# Fitting a nanobody to a phage cold-shock domain

A surface that mixes exposed aromatic rings with charges of both signs poses a chemical problem. A binder must cover the rings, yet any charge it buries needs a partner to make up for the water displaced. Here that surface belonged to a cold-shock domain (CSD) protein from an uncultured Caudovirales phage, and the binder was a 115-residue nanobody.

Target sequence: MSDLEVYSGEVVWFHVEYGYGFITWQKDGVDQPDMFAHFSDIVLEGFKLLKAGQQVTFSLGTNNEGRPKATDIRIVG

Starting nanobody: QVQLQESGGGLVQPGGSLRLSCAASGSTFGISNLGWYRQPPGKQREWVATISRRGLPQYADSVKGRFAISRDNAKNTVYLQMNDLKPEDTAVYYCNAEGRDFESWGQGTQVTVSS

Structure prediction before any mutation:
Amino acid sequence: MSDLEVYSGEVVWFHVEYGYGFITWQKDGVDQPDMFAHFSDIVLEGFKLLKAGQQVTFSLGTNNEGRPKATDIRIVG
Amino acid sequence: QVQLQESGGGLVQPGGSLRLSCAASGSTFGISNLGWYRQPPGKQREWVATISRRGLPQYADSVKGRFAISRDNAKNTVYLQMNDLKPEDTAVYYCNAEGRDFESWGQGTQVTVSS
């Protein structure tokens, strides 16, 4: 239940061939370290990619190495 | 290309401290995040800490409050101050750099916490 909160952010960069990138974001108005984004967490039919400057929403999760990552990444607008 | 060289590992008793350093060279201008991972004996590599270009740190729960990551952008160097070390911290520690179009890893430095 604690991971149901949805955050807003902006894509800093995303590398299509490597399948990952980073999202800049704030929590309660406080700047956070850039959030890791993997292509498998993008909610999109067809091509799963992001572009620098895109606005997104996401929830918090962790990867296989224990690092925080974005989950349920959705492009806004 | 970015090349990473770790230093500062060694043998320390429980409760002790070590400071790891990692110098980045090459095309360092594009580095967004610097960080540390570790691989304990016989276990998967696990994330330890990351620090952004803006100096915002993030830590794994297991090291929060004991480890401090910092970076010196003028020297292209990231540090990991490890305090109150425990046997569970024994691992090869790897430096990591992430940026647009690349990810780089150091060769690792051994940290052993044993009485």
């Amino acid at each position: 239940m604690s991971d149901l909160e949805v955050y807003s952010g902006e894509v800093v960069w995303f590398h299509v061939e490597y399948g990952y990138g980073f999202i800049t974001w704030q929590k309660d108005g406080v700047d956070q370290p850039d959030m890791f984004a993997h292509f498998s967490d993008i909610v999109l039919e067809g091509f799963k990619l992001l572009k620098a400057g895109q606005q997104v929403t996401f929830s918090l999760g962790t990867n296989n190495e224990g690092r925080p990552k974005a989950t349920d990444i959705r492009i806004v607008g | 290309q970015v090349q990473l060289q770790e230093s500062g590992g060694g043998l320390v008793q429980p409760g002790g401290s070590l400071r790891l350093s990692c110098a980045a060279s090459g095309s360092t201008f594009g580095i967004s995040n610097l960080g540390w991972y570790r691989q304990p004996p016989g276990k998967q590599r696990e994330w330890v800490a990351t620090i952004s270009r803006r100096g915002l740190p993030q830590y794994a729960d297991s090291v929060k409050g004991r480890f401090a990551i910092s970076r010196d952008n003028a020297k292209n160097t990231v540090y990991l101050q490890m305090n109150d070390l425990k046997p569970e911290d024994t691992a090869v520690y790897y430096c990591n750099a992430e940026g647009r179009d690349f990810e780089s890893w150091g060769q690792g430095t051994q940290v052993t916490v044993s009485s």

Residues are numbered sequentially along each chain, without an antibody numbering scheme. The target's strands presented W13, H15, Y20, F22 and the positively charged R67, while its loops supplied Y18, P33 and the acidic D31, D34 and E65.

All structures and binding outcomes here were predicted by a model, and none was measured in an experiment. Each variant carried one mutation in the nanobody and was compared with the reference, the best design up to that point.

## 1. L56→Y

The binder's L56, in CDR2, rested against the target's P33. With tyrosine there, the predicted outcome for binding was essentially no change, and the starting design remained the reference. The larger ring stretched along the target loop from V30 to P33, but the extra coverage brought no evident benefit.

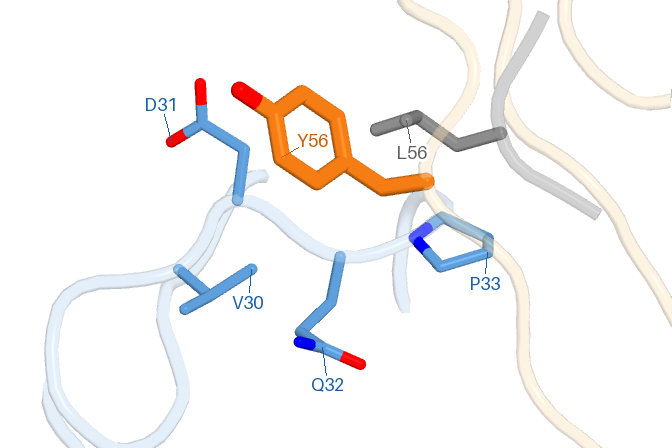
L56→Y beside the target's V30, D31, Q32 and P33, with the old side chain gray, the new one orange and target residues blue. In every panel, a dashed line is a polar contact in that particular model; the discussion ignores those that don't recur across predictions.

## 2. L56→I

The same leucine, lying on the target's P33, was exchanged for its isomer. Predicted binding with L56→I held, and leucine was kept. Isoleucine touched the target's Q32 as well as P33, so the exact branching seemed to matter little.

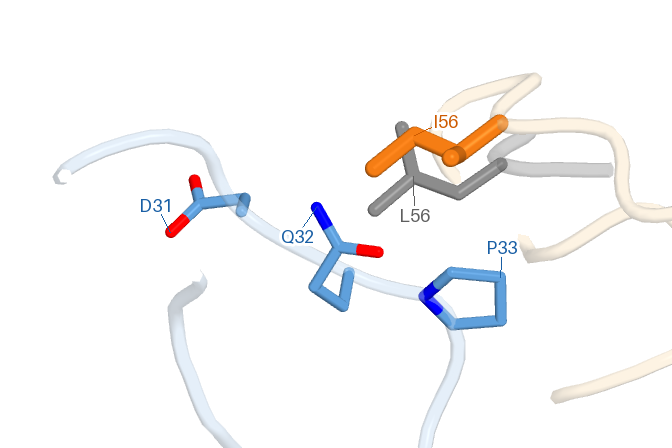
L56→I with the target's D31, Q32 and P33.

## 3. P57→A

Next along CDR2, the binder's P57 only grazed the target's P33. In the model, P57→A appeared to leave the nanobody no better or worse at binding, and it was not adopted. Alanine made the same marginal contact, suggesting that the rigid proline ring was dispensable here.

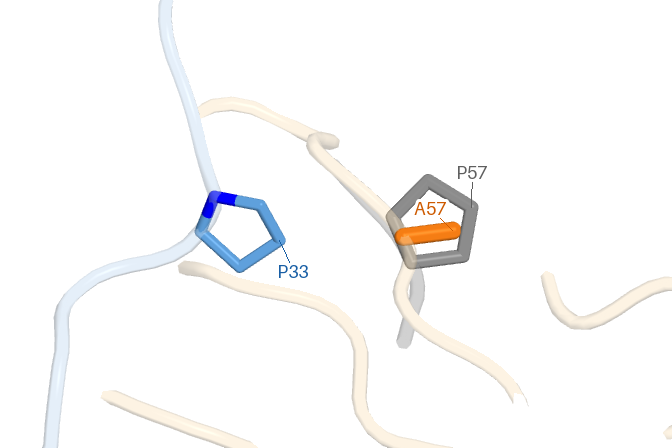
P57→A with the target's P33.

## 4. N33→W

The binder's N33, in CDR1, lay just within reach of the target's F22 and R67. When it became tryptophan, the computed outcome was a decline in binding, so asparagine stayed. The indole packed against the target's F22, P33 and D34. Crowding the D34 carboxylate without offering it a hydrogen bond may have cost more than the packing returned.

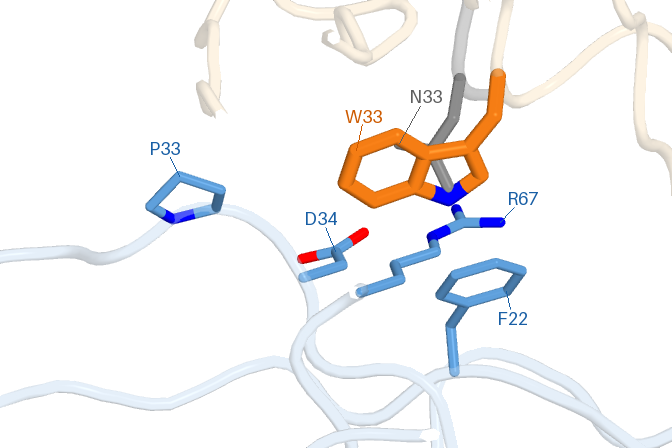
N33→W with the target's F22, P33, D34 and R67.

## 5. E98→K

In CDR3, the binder's E98 lay against the target's F22 and formed a salt bridge with its R67. Predicted binding with E98→K worsened sharply, and the variant was discarded. The model could not place it on the target with confidence. The likely cause was charge reversal, which would turn attraction to R67 into repulsion.

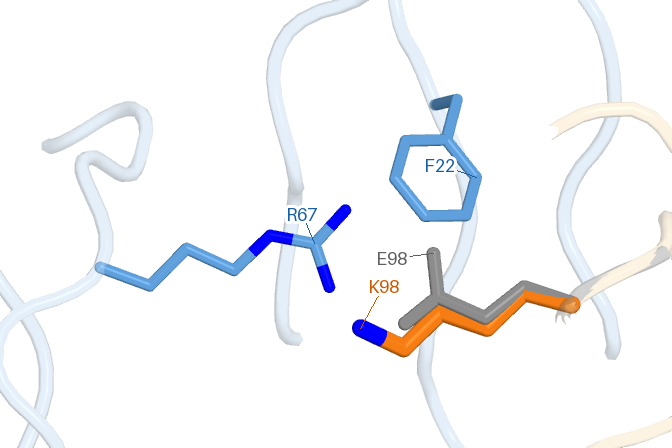
E98→K laid onto the earlier design's pose, with the target's F22 and R67.

## 6. Q58→F

The binder's Q58, in CDR2, touched two target prolines, P33 and P68. In the model, Q58→F appeared to leave the nanobody far worse at binding, and glutamine was retained. No reliable arrangement of the complex emerged, so there were no new contacts to interpret. Perhaps a rigid ring could not fit where a slender, flexible amide had.

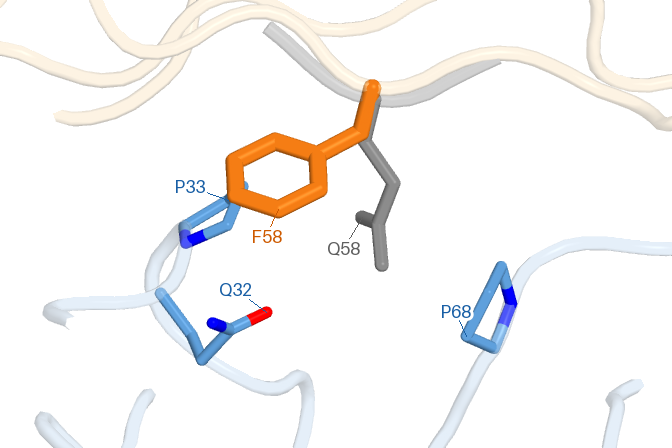
Q58→F superimposed on the earlier design's pose, with the target's Q32, P33 and P68.

## 7. L56→Q

The binder's L56, the leucine on the target's P33, was replaced by polar glutamine. The predicted outcome was again no real change in binding, and the reference stood. Glutamine kept the P33 contact. With aromatic, aliphatic and polar side chains all faring alike, this position looked permissive.

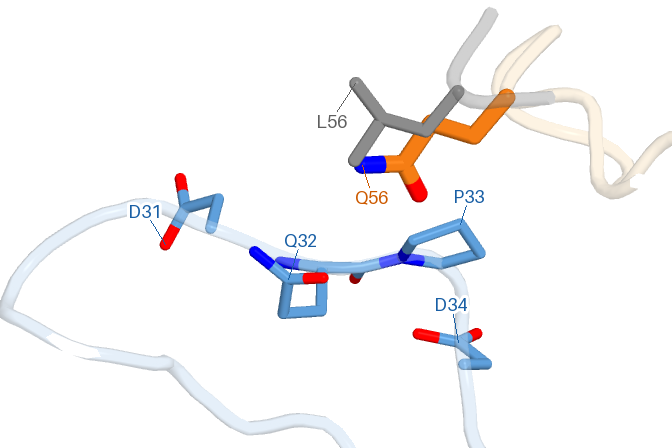
L56→Q with the target's D31, Q32, P33 and D34.

## 8. F102→V

The binder's F102, in CDR3, hydrogen-bonded to the target's Y20 through its backbone. Predicted binding with F102→V improved, and this variant became the reference. Valine itself only brushed the target's H15 and Y20, but the binder's neighboring E103 now packed against the target's Y18 and hydrogen-bonded to Y20. The smaller side chain probably helped indirectly, by letting the loop settle differently.

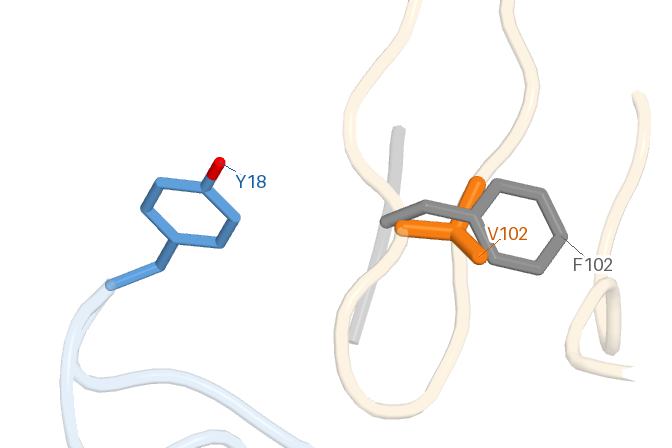
F102→V with the target's Y18.

## 9. R100→P

In the new reference, the binder's R100 in CDR3 made only glancing contact with the target's W13 and H15. R100→P appeared to leave the modelled nanobody better at binding, and it was carried forward alongside V102.

Proline packed against the target's W13. Elsewhere, the binder's T50 gained a hydrogen bond to the target's R67, and the binder's E103 gained packing on Y20. Proline sits well against aromatic faces and restricts the backbone, and either property could have contributed.

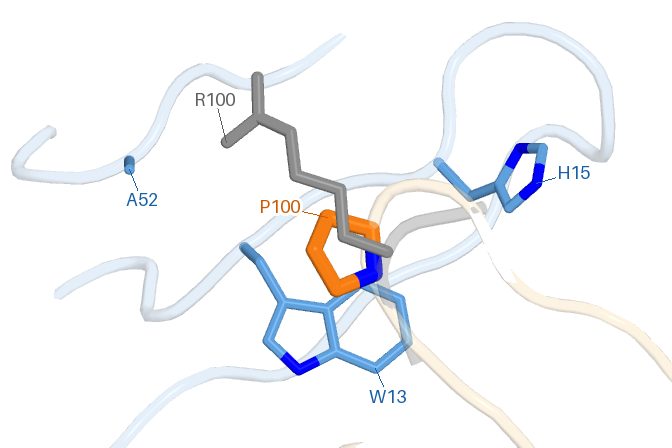
R100→P with the target's W13, H15 and A52.

## 10. P100→F

That proline, resting on the target's W13, was then changed to phenylalanine. The predicted outcome was weaker binding, so proline remained. The new ring reached both W13 and H15 of the target, and CDR2 picked up some packing. However, the binder's S32 and E98 no longer packed on W13, and its T50 lost the bond to R67. The bulkier, less constrained residue may have unsettled its neighbors.

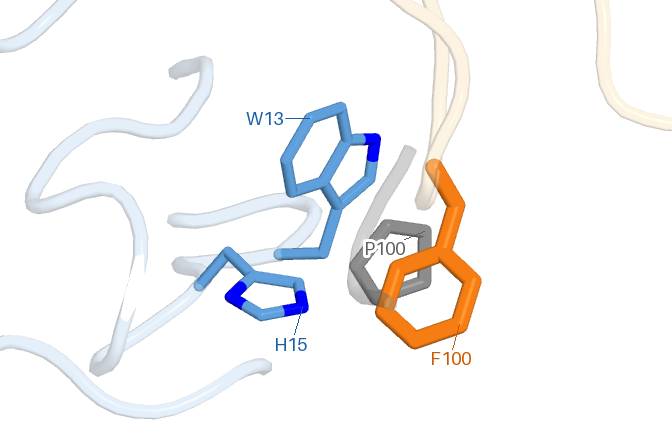
P100→F with the target's W13 and H15.

## 11. E98→L

By now the binder's E98 touched the target's W13, Y20 and F22 while still pairing with R67. Computed binding with E98→L worsened, and glutamate was kept.

Leucine preserved packing on the target's Y20 and F22 but lost W13 and the salt bridge. The binder's T50 also let go of R67, and its E103 of Y20, despite a few new contacts in CDR1 and CDR2. Together with the lysine result, this suggested that the negative charge mattered even among aromatic neighbors.

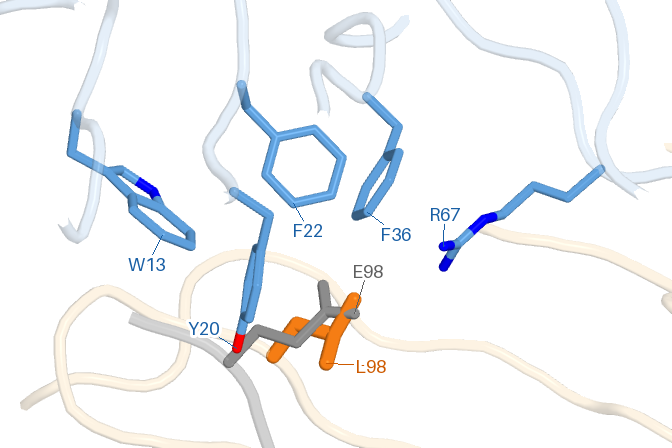
E98→L with the target's W13, Y20, F22, F36 and R67.

## 12. E103→V

The binder's E103, in CDR3, lay against the target's Y18 and Y20 and hydrogen-bonded to Y20. In the model, E103→V appeared to leave the nanobody a poorer binder, and it was dropped. Valine still packed on both tyrosines, but its side chain could not accept a hydrogen bond. That missing bond was the simplest explanation.

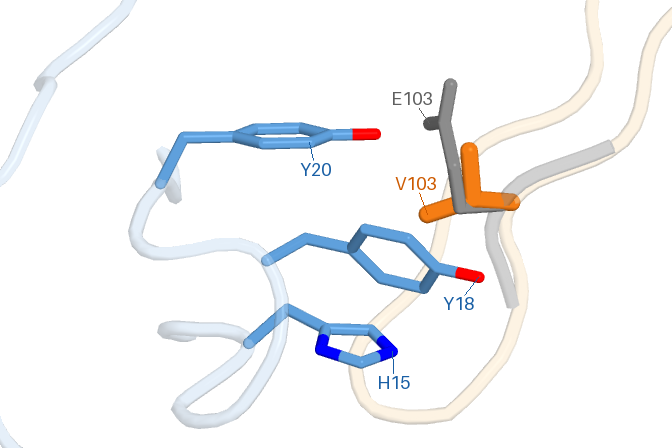
E103→V with the target's H15, Y18 and Y20.

## 13. T50→W

The binder's T50, in CDR2, was hydrogen-bonded to the target's R67. With tryptophan in its place, the predicted outcome was little change in binding, and threonine stayed. The indole packed on the target's F22, D34 and R67, while the binder's Q58 regained contact with P68. The added packing may have roughly offset the lost hydrogen bond.

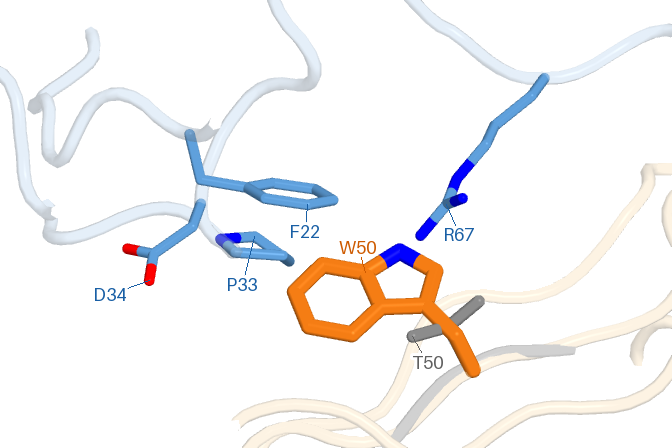
T50→W with the target's F22, P33, D34 and R67.

## 14. G99→S

The binder's G99, in CDR3, sat at the fringe of the target's W13 and H15. Predicted binding with G99→S worsened, leaving the reference in place. Serine scarcely touched W13, and the binder's T50 lost its bond to the target's R67. Glycine allows backbone angles that other residues disfavor, and the loop may have needed them.

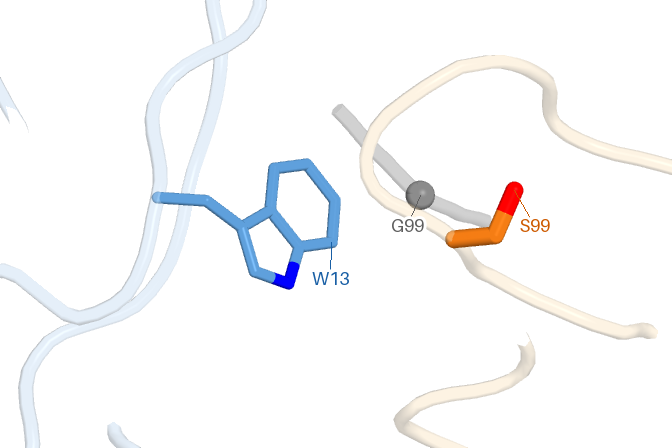
G99→S with the target's W13.

## 15. G99→A

The same glycine, at the edge of the target's W13 and H15, was changed to alanine. In the model, this appeared to leave the nanobody worse at binding, so glycine was retained. Alanine only skimmed W13. Although CDR2 gained contacts with the target's D31, the binder's T50 lost its bond to R67 and its E98 no longer packed on Y20. Even a methyl group was costly, pointing to tight space or backbone geometry.

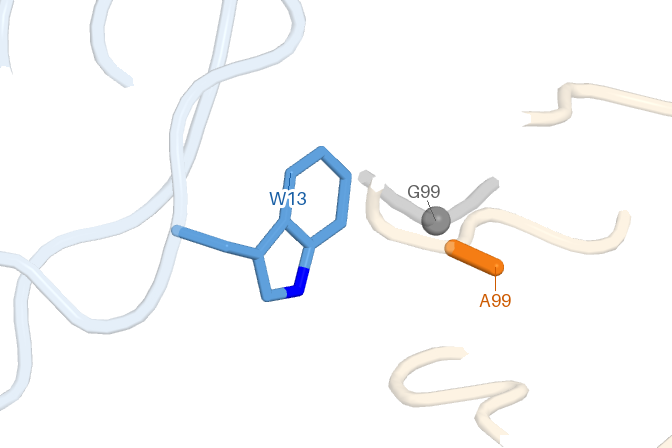
G99→A with the target's W13.

## 16. N33→Y

The binder's N33, now lightly touching the target's W13, F22 and R67, became tyrosine. The computed outcome was about the same binding, and the mutation was not kept. Tyrosine packed on the target's W13, F22 and D34 and hydrogen-bonded to D34. That bond might explain why it was tolerated where tryptophan was not, although the two were tested on different references.

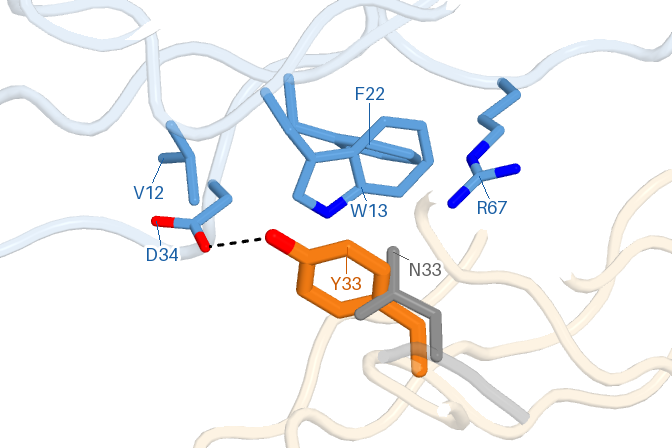
N33→Y with the target's V12, W13, F22, D34 and R67.

## 17. V102→L

The binder's V102 made only faint contact with the target's H15 and Y20. Predicted binding with V102→L worsened, and valine stayed. Leucine found no lasting contact with the target. The binder's E98 lost its packing on Y20, though its Q58 gained P68. Since valine outperformed both phenylalanine and leucine, its compact, β-branched shape probably suited the loop.

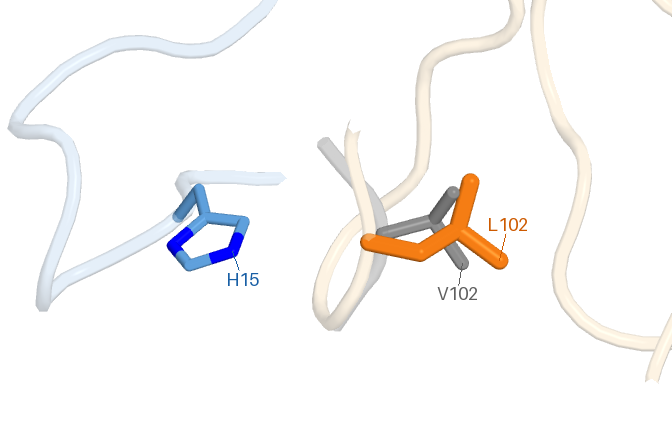
V102→L with the target's H15.

## 18. S52→D

The binder's S52, in CDR2, had no persistent contact with the target. In the model, S52→D appeared to leave the nanobody better at binding, and it became the reference.

Aspartate packed against the target's D34 and hydrogen-bonded to its backbone, despite bringing two negative charges close together. The binder's R53 gained a salt bridge with D34 and packing on V12, and its R54 recovered a salt bridge with D31, while its T50 lost the bond to R67. The aspartate may have positioned the two arginines, whose positive charges could in turn have eased the repulsion.

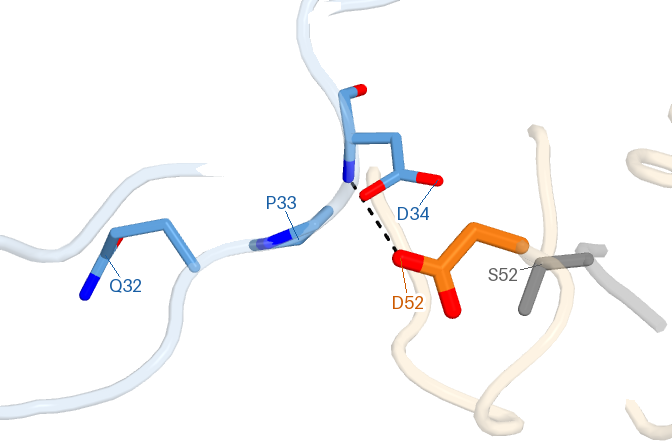
S52→D with the target's Q32, P33 and D34.

## The final design

The best design overall combined F102→V, R100→P and S52→D. It was predicted to bind far better than the starting nanobody, and its interface was modelled with confidence.

Final sequence: QVQLQESGGGLVQPGGSLRLSCAASGSTFGISNLGWYRQPPGKQREWVATIDRRGLPQYADSVKGRFAISRDNAKNTVYLQMNDLKPEDTAVYYCNAEGPDVESWGQGTQVTVSS

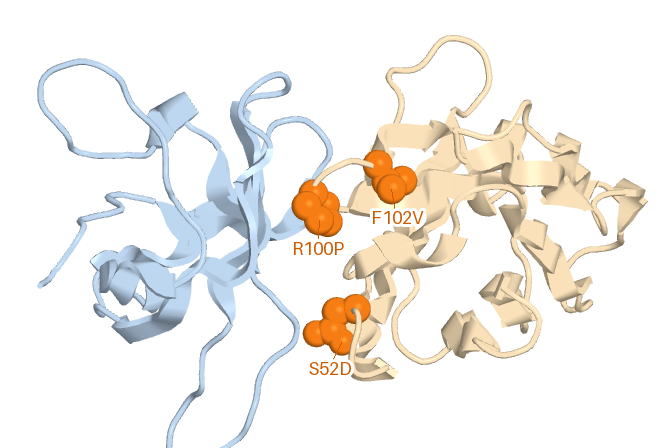
The whole final complex, with the target pale blue, the binder pale orange and side chains that differ from the start shown as orange spheres.

## What this target wants from a binder

Against the target's aromatic patch, the predictions favored a CDR3 with two glutamates flanking compact residues. The binder's E98 paired with the target's R67 while lying against W13, Y20 and F22, and its E103 hydrogen-bonded to Y20. Between them, the preferred choices were glycine at 99, proline at 100 against the target's W13, and valine at 102.

Against the target's acidic loop, they favored a CDR2 with aspartate at 52, bonded to the backbone of D34, beside R53 and R54, which supplied salt bridges to D34 and D31. Binder position 58 did far better with glutamine than with phenylalanine, whereas 50, 56 and 57 tolerated the substitutions tried.

The binder's framework residues Y37, R45 and W47 held the target's E65 to P68 stretch through packing, hydrogen bonds and a salt bridge, and its S32 bonded to the target's W13. Like the two CDR2 arginines, these were never mutated, so their importance was inferred from contacts alone.

The predictions argued against removing or reversing the charge at binder position 98, losing the hydrogen bond at 103, enlarging 99, 100 or 102, and placing tryptophan at 33. None of the aromatic substitutions improved predicted binding, even when it touched more of the target. The favored binder paired its polar groups well and used small residues that appeared to hold those groups in place.